A helical minibinder against the anti-sigma F factor antagonist of Kyrpidia

The starting design was a 94-residue minibinder that laid its second helix across a largely helical face of its target, the anti-sigma F factor antagonist from Kyrpidia. All structures and outcomes described here were computed, and none was measured in an assay.

Target sequence: MSLEVEAVHRSGVVVARLRGELDHHTSDAVRTKVDALLEETGSIRLLWNLSDLSFMDSSGLGVLLGRYRRISQGGGKMACCGLTAPVRKLLELSGVLRIVPVYEDESSGIAALREA

Starting binder sequence: SSPAPKHTASQLKELKGLVKGLDKDDDVAHDKVFAMAVAAIQSLHATAEAMGSKKLKKIQEQLADHKLAFVQSDELKAALKKFAGEAIKEVLEQ

Predicted structure:
Amino acid sequence: MSLEVEAVHRSGVVVARLRGELDHHTSDAVRTKVDALLEETGSIRLLWNLSDLSFMDSSGLGVLLGRYRRISQGGGKMACCGLTAPVRKLLELSGVLRIVPVYEDESSGIAALREA
Amino acid sequence: SSPAPKHTASQLKELKGLVKGLDKDDDVAHDKVFAMAVAAIQSLHATAEAMGSKKLKKIQEQLADHKLAFVQSDELKAALKKFAGEAIKEVLEQ
Repeated sequence: MSLEVEAVHRSGVVVARLRGELDHHTSDAVRTKVDALLEETGSIRLLWNLSDLSFMDSSGLGVLLGRYRRISQGGGKMACCGLTAPVRKLLELSGVLRIVPVYEDESSGIAALREA
Repeated sequence: SSPAPKHTASQLKELKGLVKGLDKDDDVAHDKVFAMAVAAIQSLHATAEAMGSKKLKKIQEQLADHKLAFVQSDELKAALKKFAGEAIKEVLEQ
């Protein structure tokens, strides 16, 4: 039950890289770290890199959707990249993929978010 | 792996209650509401499959496909008002 979170600001996009498990034990740390960098930079563009995320539950998705709501209300854009099969299934069944774009990797995600 | 129908109905009822009291400025509460909504939609999907109910499948798809359910609390409230009662009734009739 561990999660490594790396949040960086790159090319006007905040990139949150998650490795490990995003669940009710680890969700608060992700929310806090991502929110801090969004506030510090003023960025309205957020990319989740989920390529090394082995597990996500509904608590984790609550954090993602909360950031989606916040960024959308500010006129910004949010996306994901690098979905693993179990994470993709969660996002499909919950309907998230209808509103959050998914890219293959960070560079394509950053490029798409900069154009928005 | 499949949640009991009563559990799914309880989650939908709890979600409706959480949304009713939701303060638009409370970000942590919104994260919790979204987490519960995702969990309830997952449970409803599993229950619909286990029961073989086409009606529940359609209701689950409408809740999951409602574009604004995850963006605005008022849209989530509207979707719950429209569909959750029907889902609860269908689940408990088994």

At one end of the interface, binder Lys24, Asp27 and His30 converged on target Arg69, while binder Asp31 formed salt bridges with target Arg31 and Arg67. In the middle, binder Phe34 lay against target Leu65, Gly66 and Arg69, and binder Val38 against target Ser58, Leu61 and Ser94. Farther along, binder His45 met target Leu93, and Asp65, on the binder's third helix, paired with target Arg98. Every substitution that followed was made in the binder.

The first design put tyrosine in place of Asp65, isoleucine in place of Lys67 and valine in place of Phe70. The aspartate had paired with target Arg98, and the other two had only grazed target Ile99. The modelled interface improved, and this became the working design. Tyr65 lay against target Arg98, Ile67 had no steady contact, and Val70 brushed target Arg69. Binder Ile41, Leu68 and Val71 gained contacts with target Leu93, Ile99 and Arg69 respectively. Broader packing may have outweighed the lost salt bridge, though no single substitution could be credited.

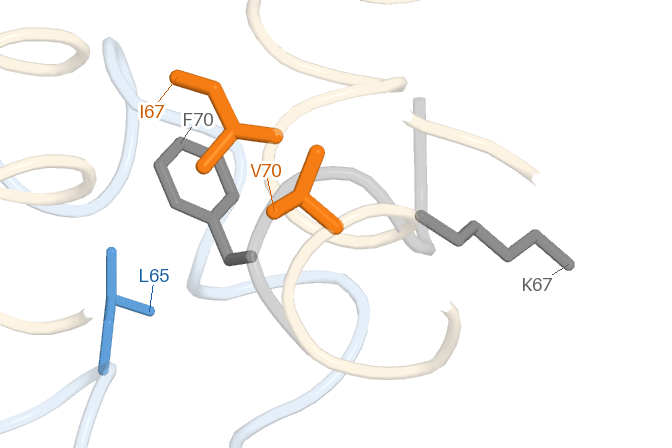
Valine in place of Phe70 and isoleucine in place of Lys67 near target Leu65, with the old binder laid onto the new pose, old side chains gray, new ones orange and target residues blue. Each close-up shows one of several predicted models, with close polar atoms joined by dashes; the text goes by what most predictions agree on, which may be fewer bonds.

Next came tyrosine in place of Asp31, the partner of target Arg31 and Arg67, and glutamine in place of Leu68, which rested on target Gly95 and Ile99. Predicted affinity was far lower, and the binder could not be placed reliably. Losing a charge pair, a nonpolar contact or both could have been responsible.

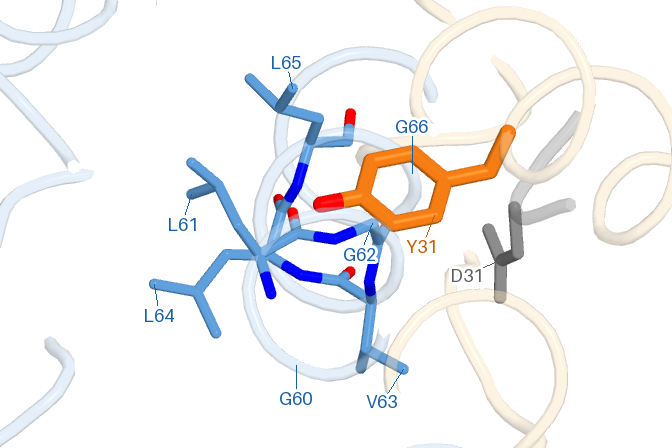
Tyrosine in place of Asp31, laid onto the earlier pose beside target Gly62, Val63 and Gly66.

Tyrosine in place of Asp31 was also combined with proline in place of Ala39, which skimmed target Ser58, and glycine in place of Asp74, which had no steady contact. The set was predicted to destabilize the complex greatly, and no dependable pose emerged. Besides the loss of the aspartate's salt bridges, proline and glycine both tend to disrupt helices.

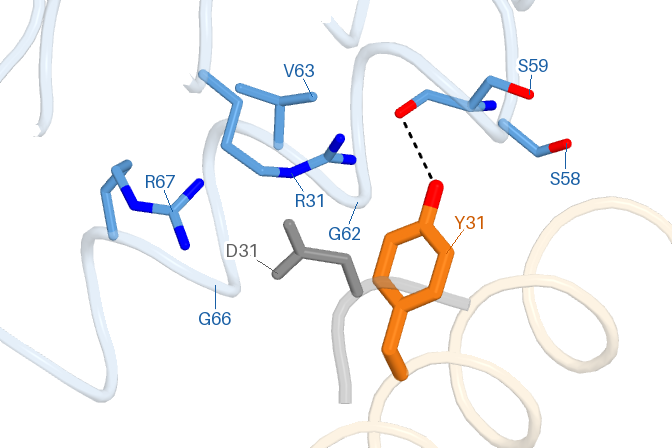
Tyrosine in place of Asp31, with target Arg31, Gly62 and Arg67.

Another design had alanine in place of Val38, which sat against target Ser58 and Leu61, and leucine in place of Gln60, which scarcely reached target Leu93. The modelled interface deteriorated sharply. Ala38 kept the same neighbors, and Leu60 found no steady partner. The contacts explained little, although the smaller alanine may have filled its space less well.

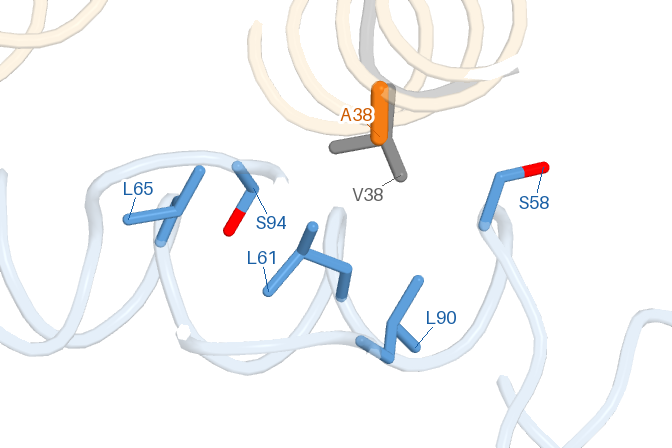
Alanine in place of Val38, with target Ser58 and Leu61.

Valine in place of Phe34 accompanied isoleucine in place of Val70. The ring had covered target Gly62, Leu65, Gly66 and Arg69, while Val70 only brushed that arginine. This was expected to be a much weaker binder, and its position was uncertain. Glycines leave a flat stretch on a helix, which a short, branched valine probably could not cover as a ring did.

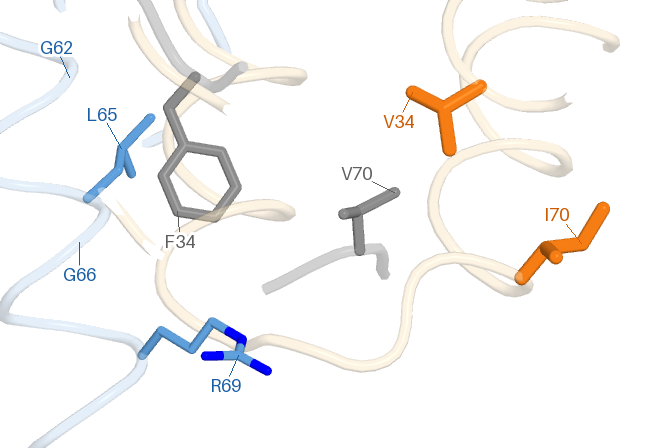
Valine in place of Phe34 and isoleucine in place of Val70, laid onto the earlier pose by target Gly62, Leu65, Gly66 and Arg69.

The sixth design carried tyrosine in place of His30, which hydrogen-bonded to target Arg69 and lay against it, and lysine in place of Ala64, which touched target Ser94. The pair was predicted to weaken binding severely, leaving no trustworthy pose. Either larger side chain may have crowded a close contact.

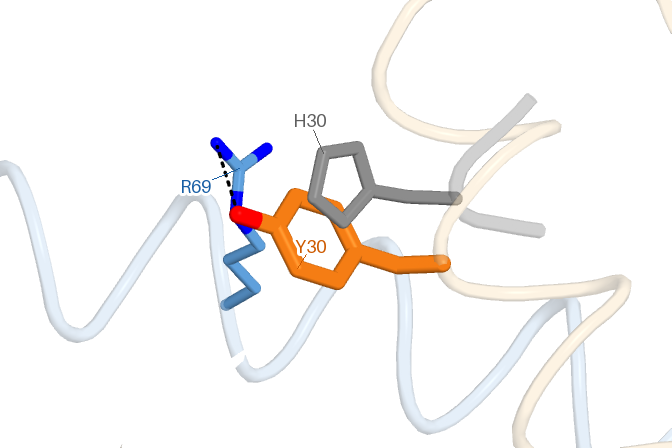
Tyrosine in place of His30, with target Arg69.

Lysine in place of Phe34, the ring over target Gly62, Leu65, Gly66 and Arg69, came with glutamate in place of Gln60, at the fringe of target Leu93. Predicted affinity was much lower, with no settled arrangement of the chains. Lysine would have brought a positive charge onto a nonpolar patch beside an arginine, a plausible mismatch.

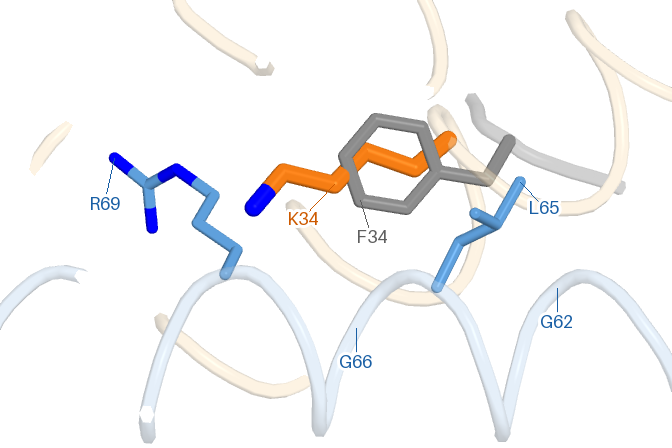
Lysine in place of Phe34, laid onto the earlier pose by target Gly62, Leu65, Gly66 and Arg69.

The next design used tryptophan in place of Val28, aspartate in place of His30 and serine in place of Val71. Val28 had no steady contact, His30 engaged target Arg69, and Val71 leaned on target Tyr68 and Arg69. The modelled interface deteriorated badly, and the docking was unreliable. Aspartate could in principle pair with arginine, but both it and serine offered less packing surface than the residues they replaced.

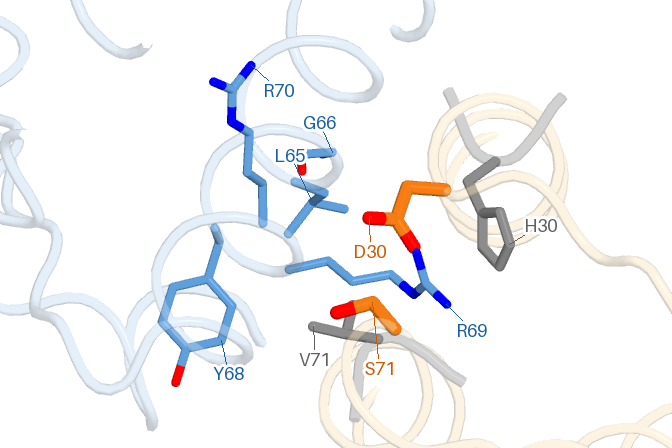
Serine in place of Val71 and aspartate in place of His30, laid onto the earlier pose by target Tyr68 and Arg69.

Methionine in place of Gln42, asparagine in place of Gln60 and arginine in place of Tyr65 followed. The old residues had, respectively, contacted target Leu90 and Leu93, grazed target Leu93 and rested on target Arg98. The combination was predicted to destabilize the complex markedly, and it yielded no credible pose. Repulsion between binder Arg65 and target Arg98 was one possible cause.

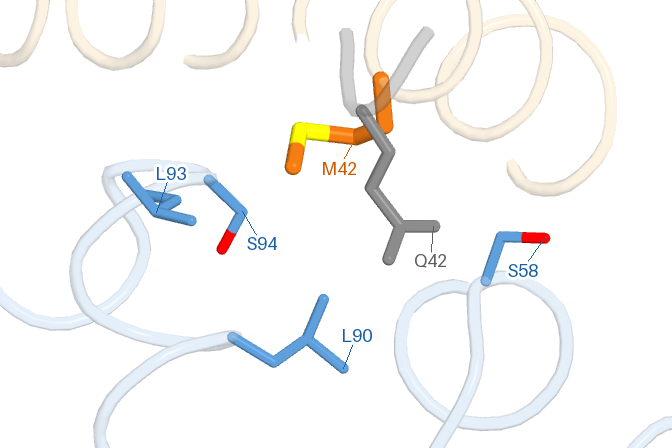
Methionine in place of Gln42, with target Leu90 and Leu93.

The tenth design had tyrosine in place of Phe34, which spanned target Gly62, Leu65, Gly66 and Arg69, and methionine in place of Ile67, which had no steady contact. Predicted affinity was far higher, and this became the working design. Tyr34 lay on target Leu65 and Gly66, while Met67 and binder Val71 both reached that leucine, the valine leaving target Arg69. Binder Val28 now met target Arg31, and binder Asp31 touched target Gly62. Enclosing the leucine from two helices probably helped, with tyrosine preserving the flat ring and flexible methionine adding reach, but their shares could not be separated.

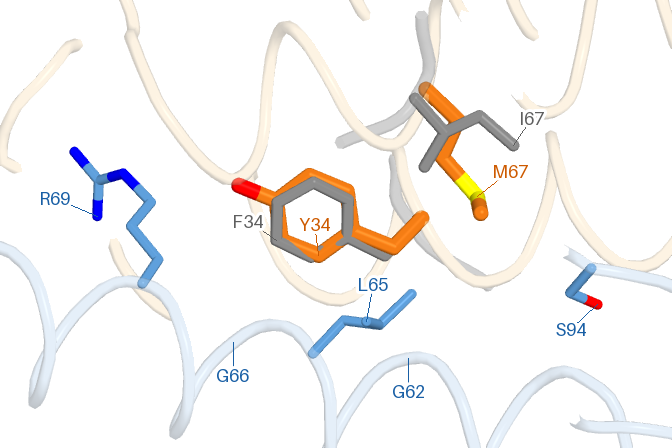
Tyrosine in place of Phe34 and methionine in place of Ile67, with target Leu65, Gly66 and Arg69.

Leucine was then tried in place of both Tyr34, which covered target Leu65 and Gly66, and Ile41, which touched target Leu93. The result was expected to be a far weaker binder. Leu34 kept target Leu65 but lost the glycine, and Leu41 shifted to target Ser94. Nonpolar character alone seemed insufficient at position 34, although the neighboring shift may also have mattered.

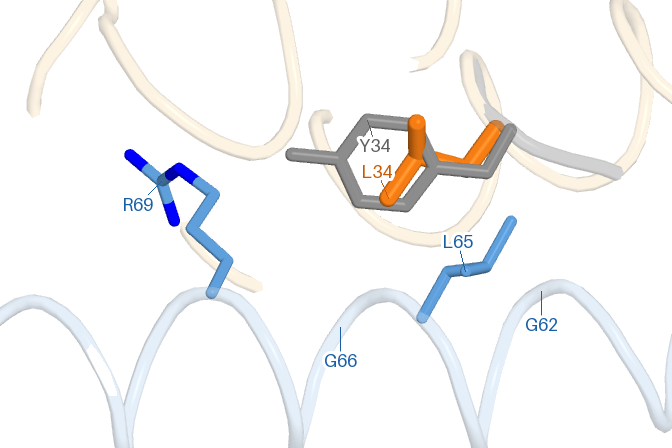
Leucine in place of Tyr34, with target Leu65 and Gly66.

Phenylalanine in place of Tyr34, isoleucine in place of Val38 and phenylalanine in place of Ile41 altered the contacts with target Leu65 and Gly66, Ser58 and Leu61, and Leu93, respectively. Together they were predicted to weaken binding greatly. Phe34 added target Arg69 and Ile38 added target Ser94, but Phe41 had no steady partner. Binder Asp27 lost its salt bridge to target Arg69, and binder Gln42 left target Leu90. The added bulk may have unseated the helix.

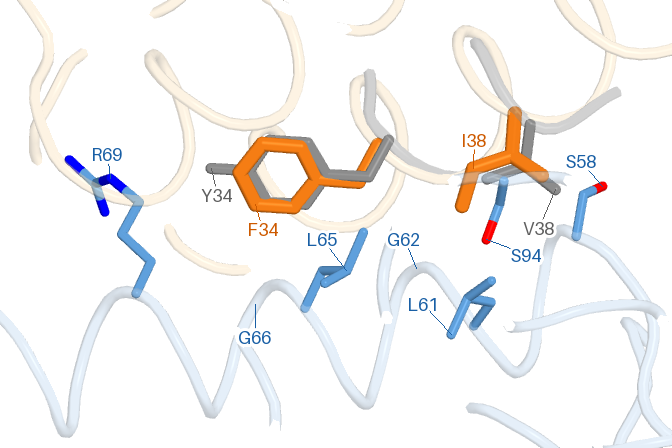
Isoleucine in place of Val38 and phenylalanine in place of Tyr34, with target Ser58, Leu61, Leu65 and Ser94.

Another design put phenylalanine in place of Tyr34 and isoleucine in place of Met67, changing two partners of target Leu65, with proline in place of Ala64, beside target Ser94. The modelled interface deteriorated substantially. Phe34 again reached target Arg69 and Pro64 still touched the serine, but Ile67 lost steady contact and binder Leu68 left target Val96. Undoing the tenth design's substitutions could account for this, and proline may also have strained the third helix.

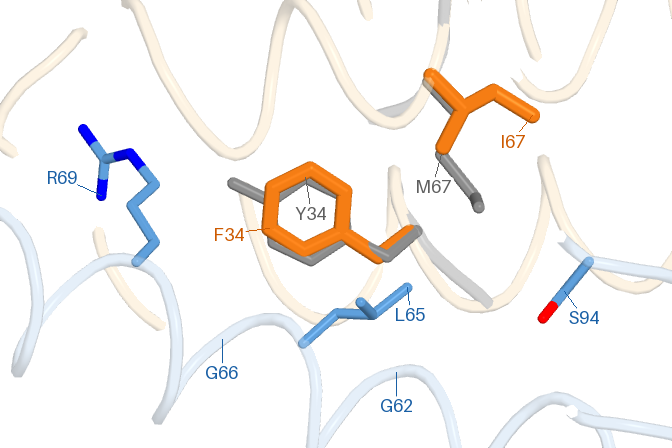
Phenylalanine in place of Tyr34 and isoleucine in place of Met67, with target Leu65, Gly66 and Arg69.

Lysine in place of Gln60, serine in place of Leu68 and isoleucine in place of Val71 came next. Gln60 had skimmed target Leu93, Leu68 now sat on target Gly95 and Val96, and Val71 touched target Leu65 and Tyr68. Predicted affinity was much lower. Lys60 remained marginal, Ser68 hydrogen-bonded to the backbone of target Gly95 and met target Ile99, and Ile71 kept only the tyrosine. The new bond apparently did not repay the lost nonpolar packing and a broken salt bridge between binder Asp74 and target Arg69.

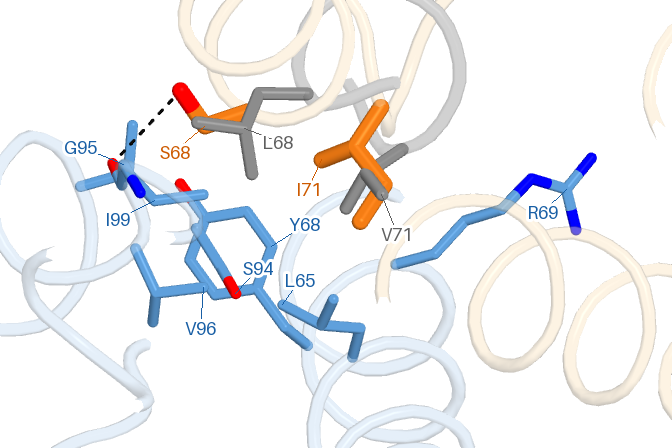
Serine in place of Leu68 and isoleucine in place of Val71, with target Leu65, Tyr68, Gly95 and Ile99.

The fifteenth design had glutamate in place of His30 and tyrosine in place of Asp74, both partners of target Arg69, with isoleucine in place of Gln42, which touched target Leu90. These were predicted to destabilize the complex severely. Ile42 kept its contact and Glu30 formed a salt bridge with the arginine, but Tyr74 had no steady partner, and binder Lys24 and Asp27 lost their bonds to it. The new charge pair seemed a poor exchange for that network.

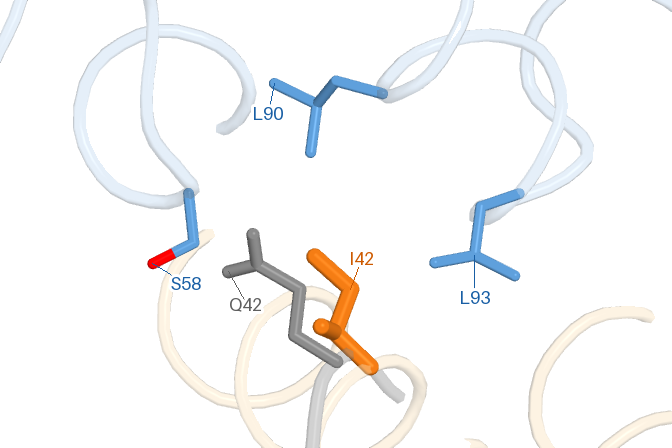
Isoleucine in place of Gln42, with target Leu90 and Leu93.

Glutamine in place of Leu68, which lay on target Gly95 and Val96, was paired with methionine in place of Gln72, which just reached target Tyr68 and Ile99. This was expected to be a much weaker binder. Gln68 moved to target Ile99, Met72 had no steady contact, and binder Met67 lost target Leu65. A polar residue at position 68 may have loosened the third helix's fit.

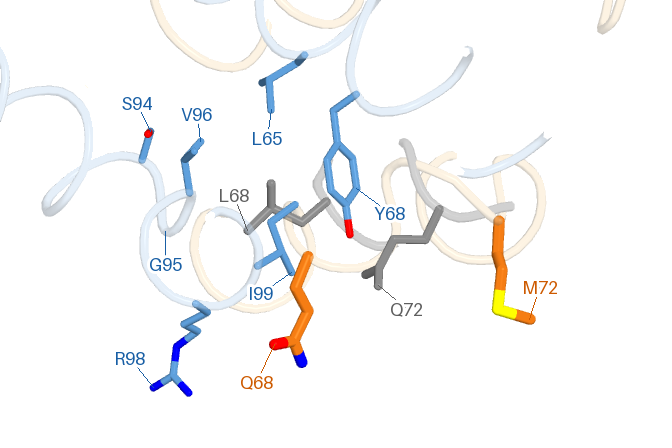
Glutamine in place of Leu68 and methionine in place of Gln72, with target Tyr68, Gly95, Val96 and Ile99.

Arginine in place of Leu68 came with glutamine in place of Asp74, replacing the partners of target Gly95 and Val96 and of target Arg69, respectively. The pair was predicted to weaken binding sharply. Arg68 touched target Ile99 instead, and Gln74 made no steady contact. A charge on a nonpolar patch and the missing salt bridge probably both contributed.

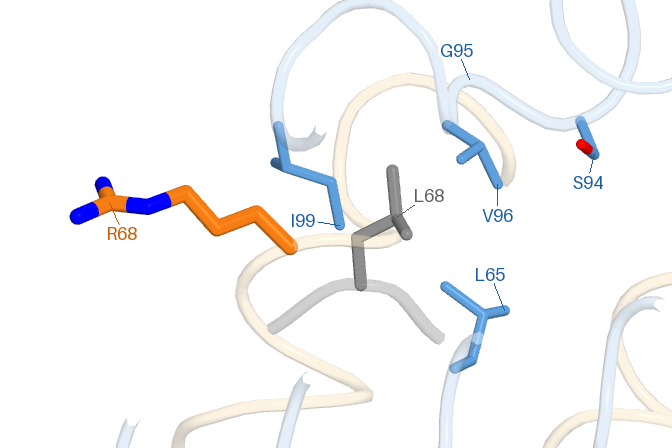
Arginine in place of Leu68, with target Gly95, Val96 and Ile99.

The tenth design was the best overall, with a confidently modelled interface and a predicted affinity far higher than at the start. It carried Tyr65 and Val70 from the first design, together with Tyr34 and Met67.

Final binder sequence: SSPAPKHTASQLKELKGLVKGLDKDDDVAHDKVYAMAVAAIQSLHATAEAMGSKKLKKIQEQLAYHMLAVVQSDELKAALKKFAGEAIKEVLEQ

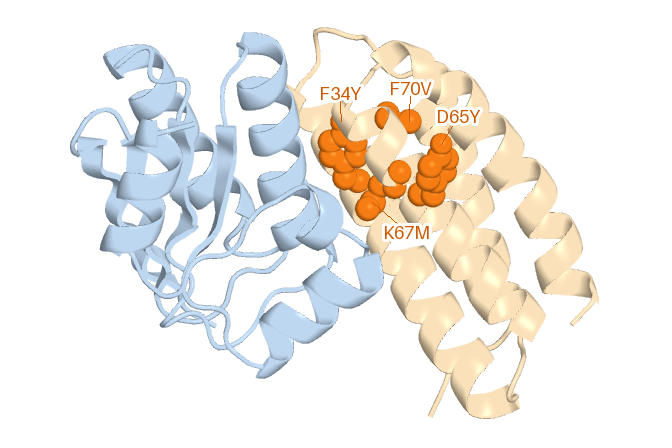
The final complex, with the target pale blue, the binder pale orange and side chains that differ from the start as orange spheres.

The predictions favored a nonpolar center around target Leu65 and Gly66, covered by an aromatic ring at binder position 34, with tyrosine there alongside Met67 and Val71 in the best combination. Beside it they favored binder Val38 against target Leu61, binder Ile41 against target Leu93 and binder Leu68 over target Gly95 and Val96. At the edge they favored acidic residues facing the target's arginines, with binder Asp31 at Arg31 and Arg67, and binder Asp27 and Asp74 joining His30 around Arg69. Because substitutions always came in groups, these preferences remain inferences. The predictions argued against nonaromatic residues at position 34, polar or charged ones at 68, prolines within the contact helices, and giving up the aspartates that paired with Arg31, Arg67 and Arg69.